Biochemist: The target is human bone morphogenetic protein 8A: AVRPLRRRQPKKSNELPQANRLPGIFDDVRGSHGRQVCRRHELYVSFQDLGWLDWVIAPQGYSAYYCEGECSFPLDSCMNATNHAILQSLVHLMKPNAVPKACCAPTKLSATSVLYYDSSNNVILRKHRNMVVKACGCH

The starting design is a 94-residue minibinder: ESLRQRFLREAERAAERSRRRGLSARGAQRELRRVAVRYFLEAQARPGGDQAATDATAAVARLVQRMVQRVRRTGDLETGYEELLAGIRRLRRQ

Backbone model:
Amino acid sequence: AVRPLRRRQPKKSNELPQANRLPGIFDDVRGSHGRQVCRRHELYVSFQDLGWLDWVIAPQGYSAYYCEGECSFPLDSCMNATNHAILQSLVHLMKPNAVPKACCAPTKLSATSVLYYDSSNNVILRKHRNMVVKACGCH
Amino acid sequence: ESLRQRFLREAERAAERSRRRGLSARGAQRELRRVAVRYFLEAQARPGGDQAATDATAAVARLVQRMVQRVRRTGDLETGYEELLAGIRRLRRQ
């Protein structure tokens, strides 16, 4: 149903209006509630399991984490959703074949340092970007 | 005592123990790697990281790799240990 634009009000932060103000249109999609929402999960990366300890000196592994979870409308604040993802989720509800749901993916990453031998057996210390997930969100 | 100074003290002690035990250059490398891994992890765990301690673990790893390579070429384990210990002691004075 089309609503008059003059009924729209600007939201406080960066949120857009959500389906709870459009009754009837979105009731059927709420039946998929119950999936875990997008969040950060534990993942330890073992360089031994990867077979890299012949050349990796330290660390022998590290906590990398990963993002996984549902980004279904409505996108609440704990999913760290962008305004773009909220709109994409609304379009998905209206036209499921036009766009997919937003993705649960890292919004903040950090580096970790690795001490290793290179192919010439020289010792290298290098800080590698984007190795640790610090935060997840729907975007 | 900084984490860097503690590491270098423990690395020197490990090198001296390895020499007294008559370990090969590879044996010394394994012992020093155990110490370096422990202190590398502690340096990375501190808020903001401890770059001085991190750099020291790399420096000692380079010293012992150099010892391994020289002993392989020359067969002179005692000179290898003398050079390793001199290098660690030099790092401690910095």
């Amino acid at each position: 149903a089309v609503r008059p634009l003059r009924r729209r009000q600007p939201k406080k932060s960066n949120e857009l209006p959500q389906a709870n103000r459009l009754p009837g249109i979105f009731d059927d999609v709420r039946g998929s509630h119950g999936r875990q929402v997008c969040r950060r999960h534990e993942l330890y990366v073992s360089f031994q399991d990867l077979g890299w300890l012949d050349w990796v000196i330290a660390p022998q592994g590290y906590s990398a984490y990963y993002c996984e979870g549902e980004c279904s409308f409505p996108l609440d604040s704990c999913m760290n959703a962008t305004n773009h993802a909220i709109l994409q989720s609304l379009v998905h509800l209206m036209k499921p074949n036009a766009v997919p749901k937003a993705c649960c993916a890292p919004t903040k990453l950090s580096a970790t340092s690795v001490l290793y031998y290179d192919s010439s057996n020289n010792v290298i210390l290098r800080k590698h970007r984007n190795m640790v997930v610090k935060a997840c969100g729907c975007h | 005592e900084s984490l860097r100074q503690r590491f270098l003290r423990e690395a020197e002690r490990a090198a001296e123990r390895s020499r007294r035990r008559g370990l090969s250059a590879r044996g010394a490398q394994r012992e020093l790697r155990r110490v370096a891994v422990r202190y590398f992890l502690e340096a990375q765990a501190r808020p903001g990281g401890d770059q001085a301690a991190t750099d020291a673990t790399a420096a000692v790893a380079r010293l012992v790799q150099r010892m391994v390579q020289r002993v392989r070429r020359t067969g002179d384990l005692e000179t290898g240990y003398e050079e390793l210990l001199a290098g660690i002691r030099r790092l401690r004075r910095q």

Where do they meet?

Structural biologist: The binder's second and third helices lie against a target loop around Ile57 to Gln60 and strands bearing Ser113, Leu115, Tyr117, Val123 and Leu125. The structures are computed, and every verdict on binding is a prediction from a modeled interface score, not a measurement.

Biochemist: With the starting design as the baseline, what does Gln51Ile do?

Structural biologist: It is far inferior by the score. Binder Gln51, on helix 3, only grazes target Leu125, yet the mutant cannot be placed reliably on the target. So faint a contact does not explain the drop.

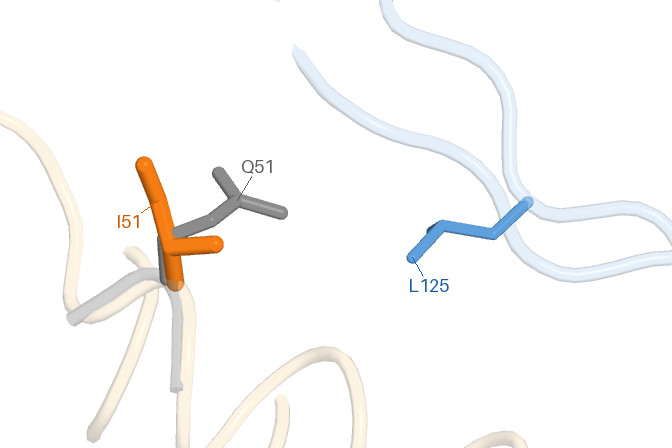
Gln51Ile near target Leu125, with the old side chain gray, the new one orange and the target blue. Only one of the repeated predictions is pictured each time, with dashes for its possible hydrogen bonds; only those that persist from model to model count as bonds in the text.

Biochemist: And Gly27Ala + Gln65Arg?

Structural biologist: That pair is also far inferior, so the baseline stands. Binder Gly27 has no lasting contact, while Gln65 rests against target Tyr117 and hydrogen-bonds to the backbone of target Asn121. The mutant has no dependable docked position. Arginine may fit poorly there, or alanine may disturb the fold.

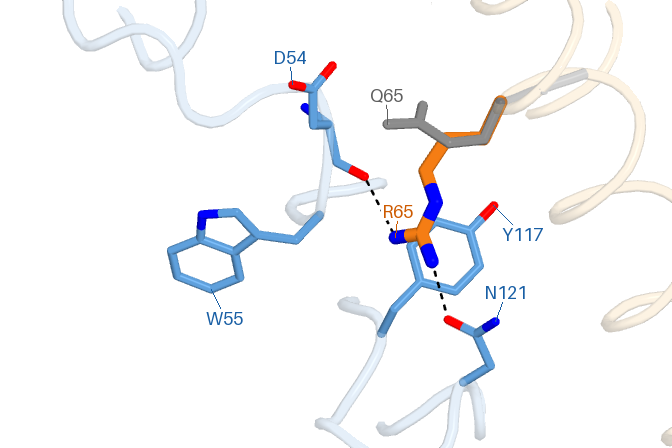
Gln65Arg with target Asp54, Trp55, Tyr117 and Asn121, the old binder superimposed on the new pose.

Biochemist: What about Gln44Leu + Thr54Leu?

Structural biologist: This mutant is superior by the score and becomes the baseline. Binder Leu44 settles against target Ser113, which glutamine only brushes. Position 54 loosens instead, trading threonine's packing against target Leu125 for light contact with it and Ser113. Extra nonpolar surface facing the strands may help, but neither mutation can take the credit alone.

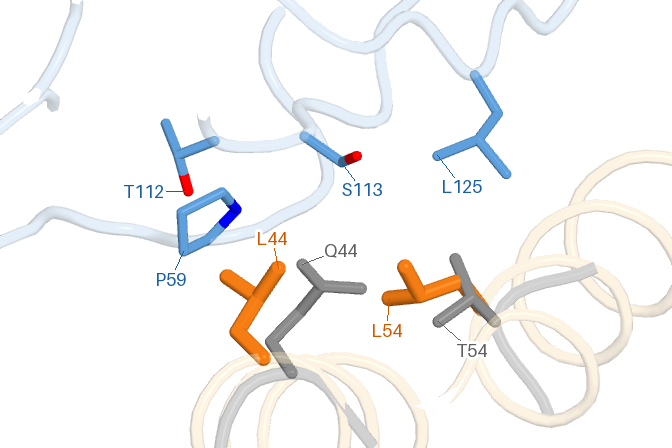
Gln44Leu + Thr54Leu with target Pro59, Thr112, Ser113 and Leu125.

Biochemist: How does Arg33Lys + Thr57Ile + Gln69Leu fare?

Structural biologist: By the score it is superior, and all three carry forward. The contacts do not say why. Binder Lys33 still leans on target Ile57 but lacks arginine's hydrogen bonds to the target backbone at Leu53, Val56 and Ile57. The binder's own residue 57 skims target Leu115 either way, and residue 69 has no consistent partner.

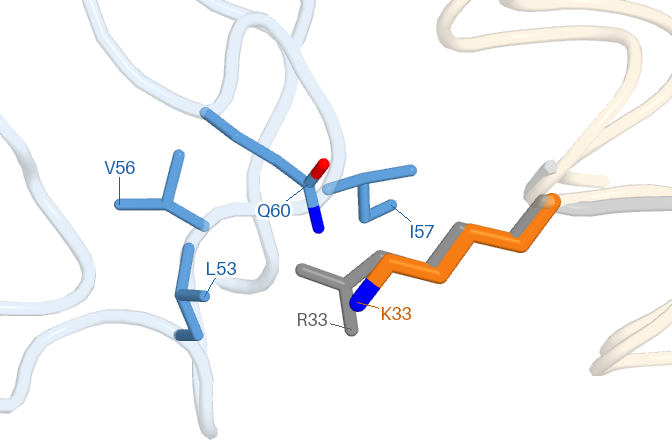
Arg33Lys with target Leu53, Val56, Ile57 and Gln60.

Biochemist: What happens with Lys33Arg + Asp55Glu + Ala58Leu?

Structural biologist: It is about level with the baseline and is not kept. Binder Arg33 regains its backbone bonds, and residue 55 stays at the fringe of target Leu125. Binder Leu58 extends alanine's contact with Leu125 to target Leu115, Val123 and Ile124. Elsewhere, binder Gln65 gains target Val123 while Leu44 loses target Ser113. Broader contact need not mean stronger predicted binding.

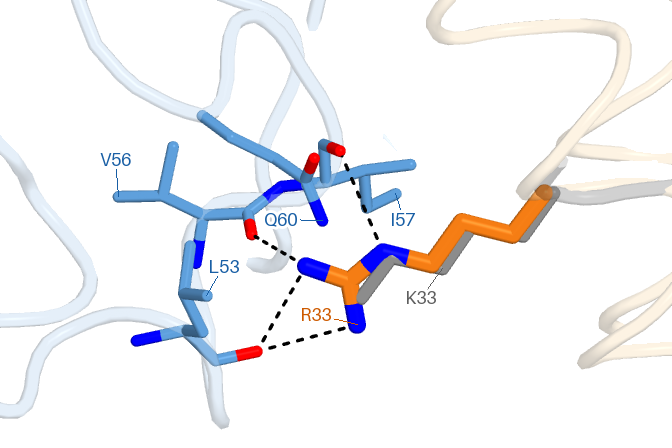
Lys33Arg with target Leu53, Val56, Ile57 and Gln60.

Biochemist: And Lys33Arg + Leu41Glu?

Structural biologist: The score rates this pair superior, making it the new baseline. Binder Arg33 again bonds to the target loop's backbone. Where binder Leu41 only brushes target Pro59 and Gly61, glutamate presses against Pro59 and hydrogen-bonds to the backbone of target Gln60. Arginine can donate to backbone carbonyls and glutamate can accept from a backbone amide, so both plausibly suit this loop, though their contributions are not separated.

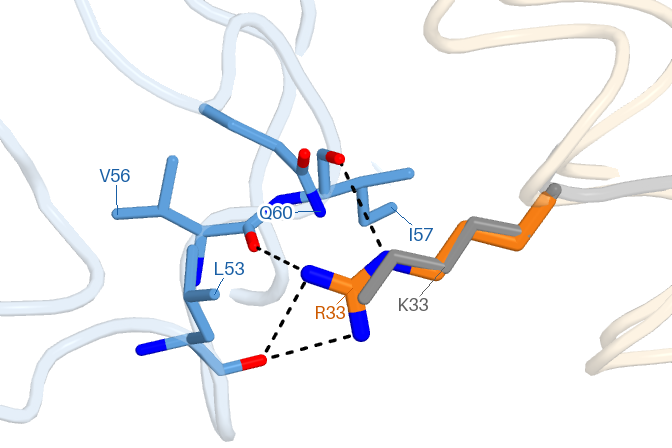
Lys33Arg beside target Leu53, Val56, Ile57 and Gln60.

Biochemist: What does Asp55Trp + Ala58Met give?

Structural biologist: A mutant far inferior by the score, which is dropped. Binder Trp55 loses aspartate's light touch on target Leu125, while Met58 reaches beyond Leu125 to target Leu115 and Val123. Binder Leu54 and Ala61 also gain strand contacts, but Arg33 loses its bonds to target Leu53 and Val56, and Val37 leaves target Gln60. Added bulk on helix 3 may shift helix 2 along the loop.

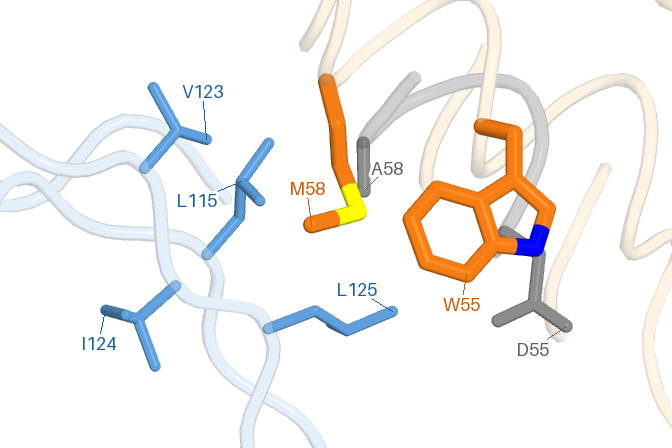
Asp55Trp + Ala58Met with target Leu115, Val123, Ile124 and Leu125.

Biochemist: How about Gln29Tyr + Val37Tyr?

Structural biologist: Far inferior as well, so the baseline holds. At binder position 29, a hydrogen bond to target Tyr117 gives way to glancing contact with it and target Ile57. Binder Tyr37 keeps valine's contact with target Gln60 and adds target Ala58, but binder Glu41 loses its hold on the loop and Leu44 loses target Pro59. The rings may be too large for helix 2 to seat closely.

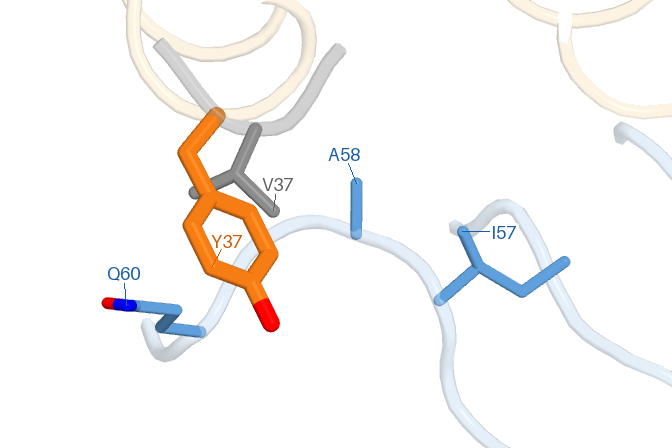
Val37Tyr with target Ile57, Ala58 and Gln60.

Biochemist: What about Phe40Met alone?

Structural biologist: It is roughly equivalent by the score, and phenylalanine stays. That ring spans target Ala58, Pro59, Ser113, Val114, Leu115 and Leu125. Methionine keeps all but the leucines. Binder Val37 gains target Ala58, while Glu41 loses its loop contacts. A flexible hydrophobic side chain seems an adequate substitute, and Glu41's bond appears dispensable in this setting.

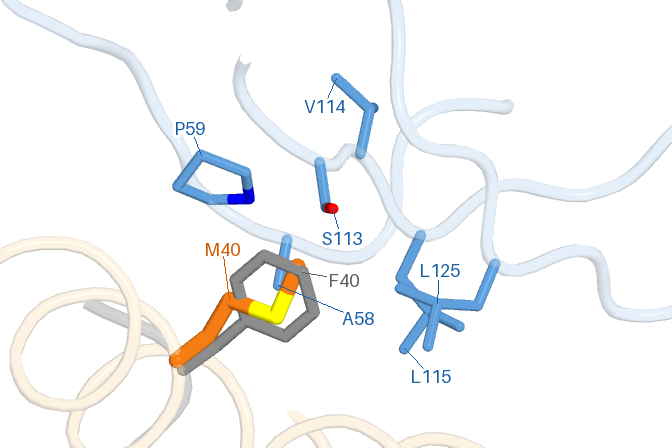
Phe40Met with target Ala58, Pro59, Ser113, Val114, Leu115 and Leu125.

Biochemist: And Arg33Phe + Phe40Glu + Leu54His?

Structural biologist: By the score, that combination is far inferior and is set aside. No trustworthy arrangement of the complex emerges. On the binder, Phe33 cannot make arginine's hydrogen bonds, Glu40 would put a charge on a largely nonpolar patch, and His54 brings polarity near target Leu125. Any of these could contribute.

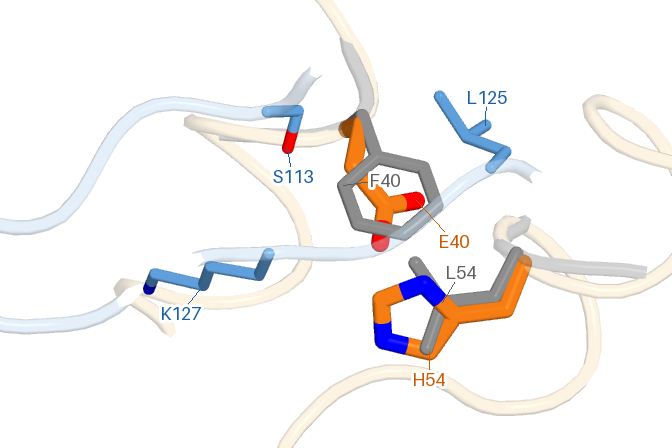
Phe40Glu + Leu54His with target Ser113, Leu125 and Lys127, the old binder superimposed on the new pose.

Biochemist: How does Arg33Ile + Glu41Tyr compare?

Structural biologist: It is far inferior to the baseline, which stays. Binder Ile33 still meets target Ile57 but makes none of the backbone bonds, and Tyr41 has no stable contact in place of glutamate's. Binder Gln29 also loses its bond to target Tyr117. Losing these polar attachments together probably explains the fall.

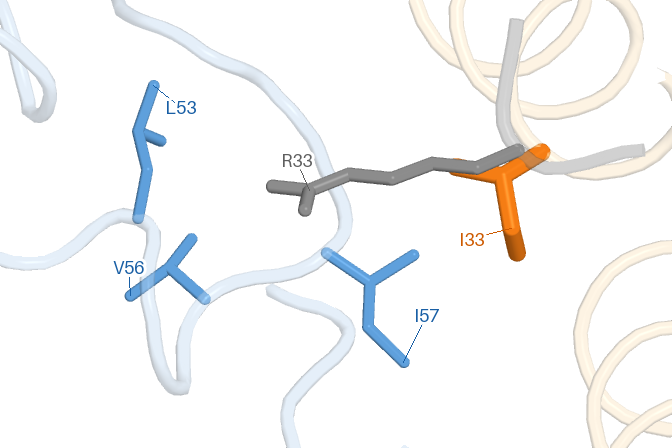
Arg33Ile with target Leu53, Val56 and Ile57.

Biochemist: And Arg33Met + Glu41Thr, at the same positions?

Structural biologist: Inferior by the score, though less severely, and not kept. Binder Met33 lies against target Ile57 and Thr41 just reaches target Pro59, but neither bonds to the loop backbone. They may be easier to accommodate than isoleucine and tyrosine.

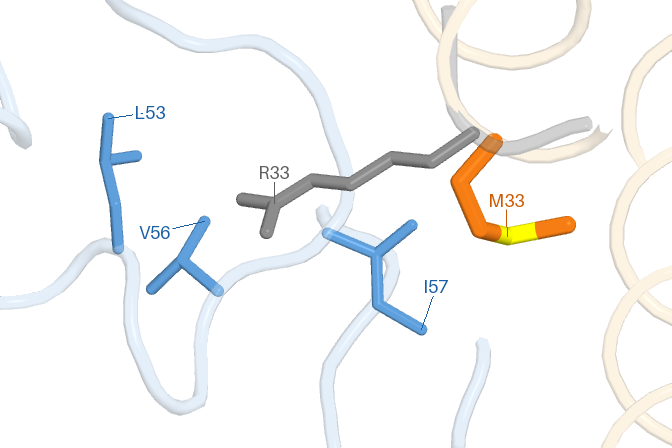
Arg33Met with target Leu53, Val56 and Ile57.

Biochemist: What does Ile57Thr do?

Structural biologist: It is slightly superior by the score and becomes the baseline. Either side chain at binder position 57 only skims target Leu115, and binder Gln65 loses its packing against target Tyr117, so the contacts leave this small gain unexplained.

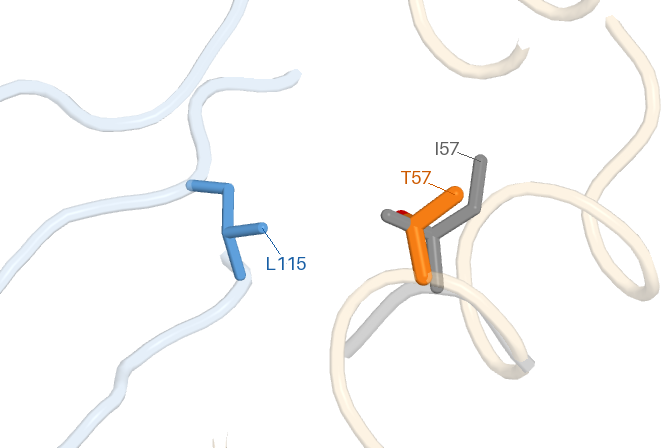
Ile57Thr with target Leu115.

Biochemist: And Leu44Gln?

Structural biologist: The score is essentially unchanged, so leucine stays. Binder Leu44 rests on target Pro59, whereas glutamine lies against target Ser113 and hydrogen-bonds to its backbone and to target Thr112. Binder Gln65 also regains target Tyr117. Polar and nonpolar contacts seem to trade evenly here.

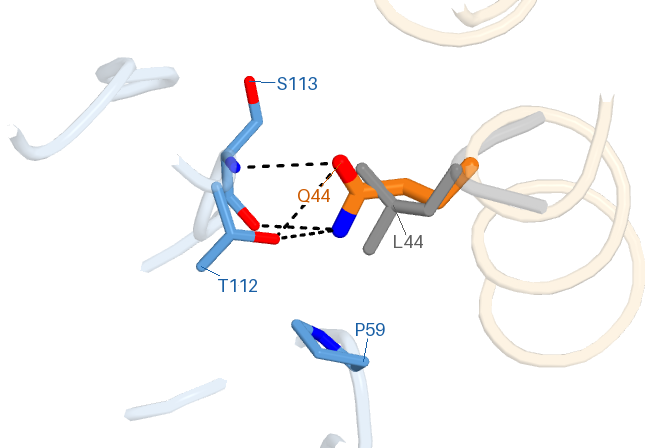
Leu44Gln with target Pro59, Thr112 and Ser113.

Biochemist: Which design comes out best overall?

Structural biologist: The one carrying Leu41Glu + Gln44Leu + Thr54Leu + Gln69Leu. It is far superior to the start by the score, with a confidently predicted interface: ESLRQRFLREAERAAERSRRRGLSARGAQRELRRVAVRYFEEALARPGGDQAALDATAAVARLVQRMVLRVRRTGDLETGYEELLAGIRRLRRQ

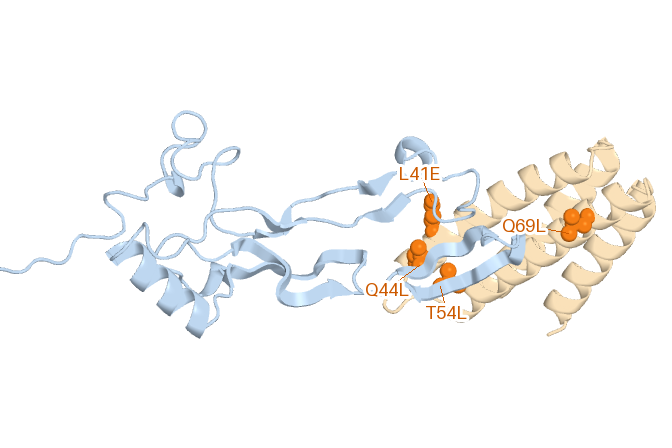
The whole final complex, target pale blue and binder pale orange, with side chains that differ from the start as orange spheres.

Biochemist: So what does this target want from a binder?

Structural biologist: On helix 2, the predictions favor side chains that hydrogen-bond to the target loop's backbone, namely Arg33 with Glu41, although lysine at 33 is tolerated in one combination. Position 40 suits a large hydrophobic residue, phenylalanine or methionine, bridging loop and strands, while 44 accepts leucine or glutamine. Binder Gln29 bonds to target Tyr117, and Val37 fits against target Gln60.

On helix 3, the favored design keeps small alanines at 58 and 61 against target Leu125 and Val123, with binder Arg62 and Gln65 bonding to the strand backbone. It also retains Gln51, for unclear reasons.

The predictions disfavor isoleucine at 51, paired bulky residues at 29 and 37 or at 55 and 58, and removing the loop bonds at 33 and 41 together. Charge at 40 and arginine at 65 are suspect too, though each appears only alongside other mutations.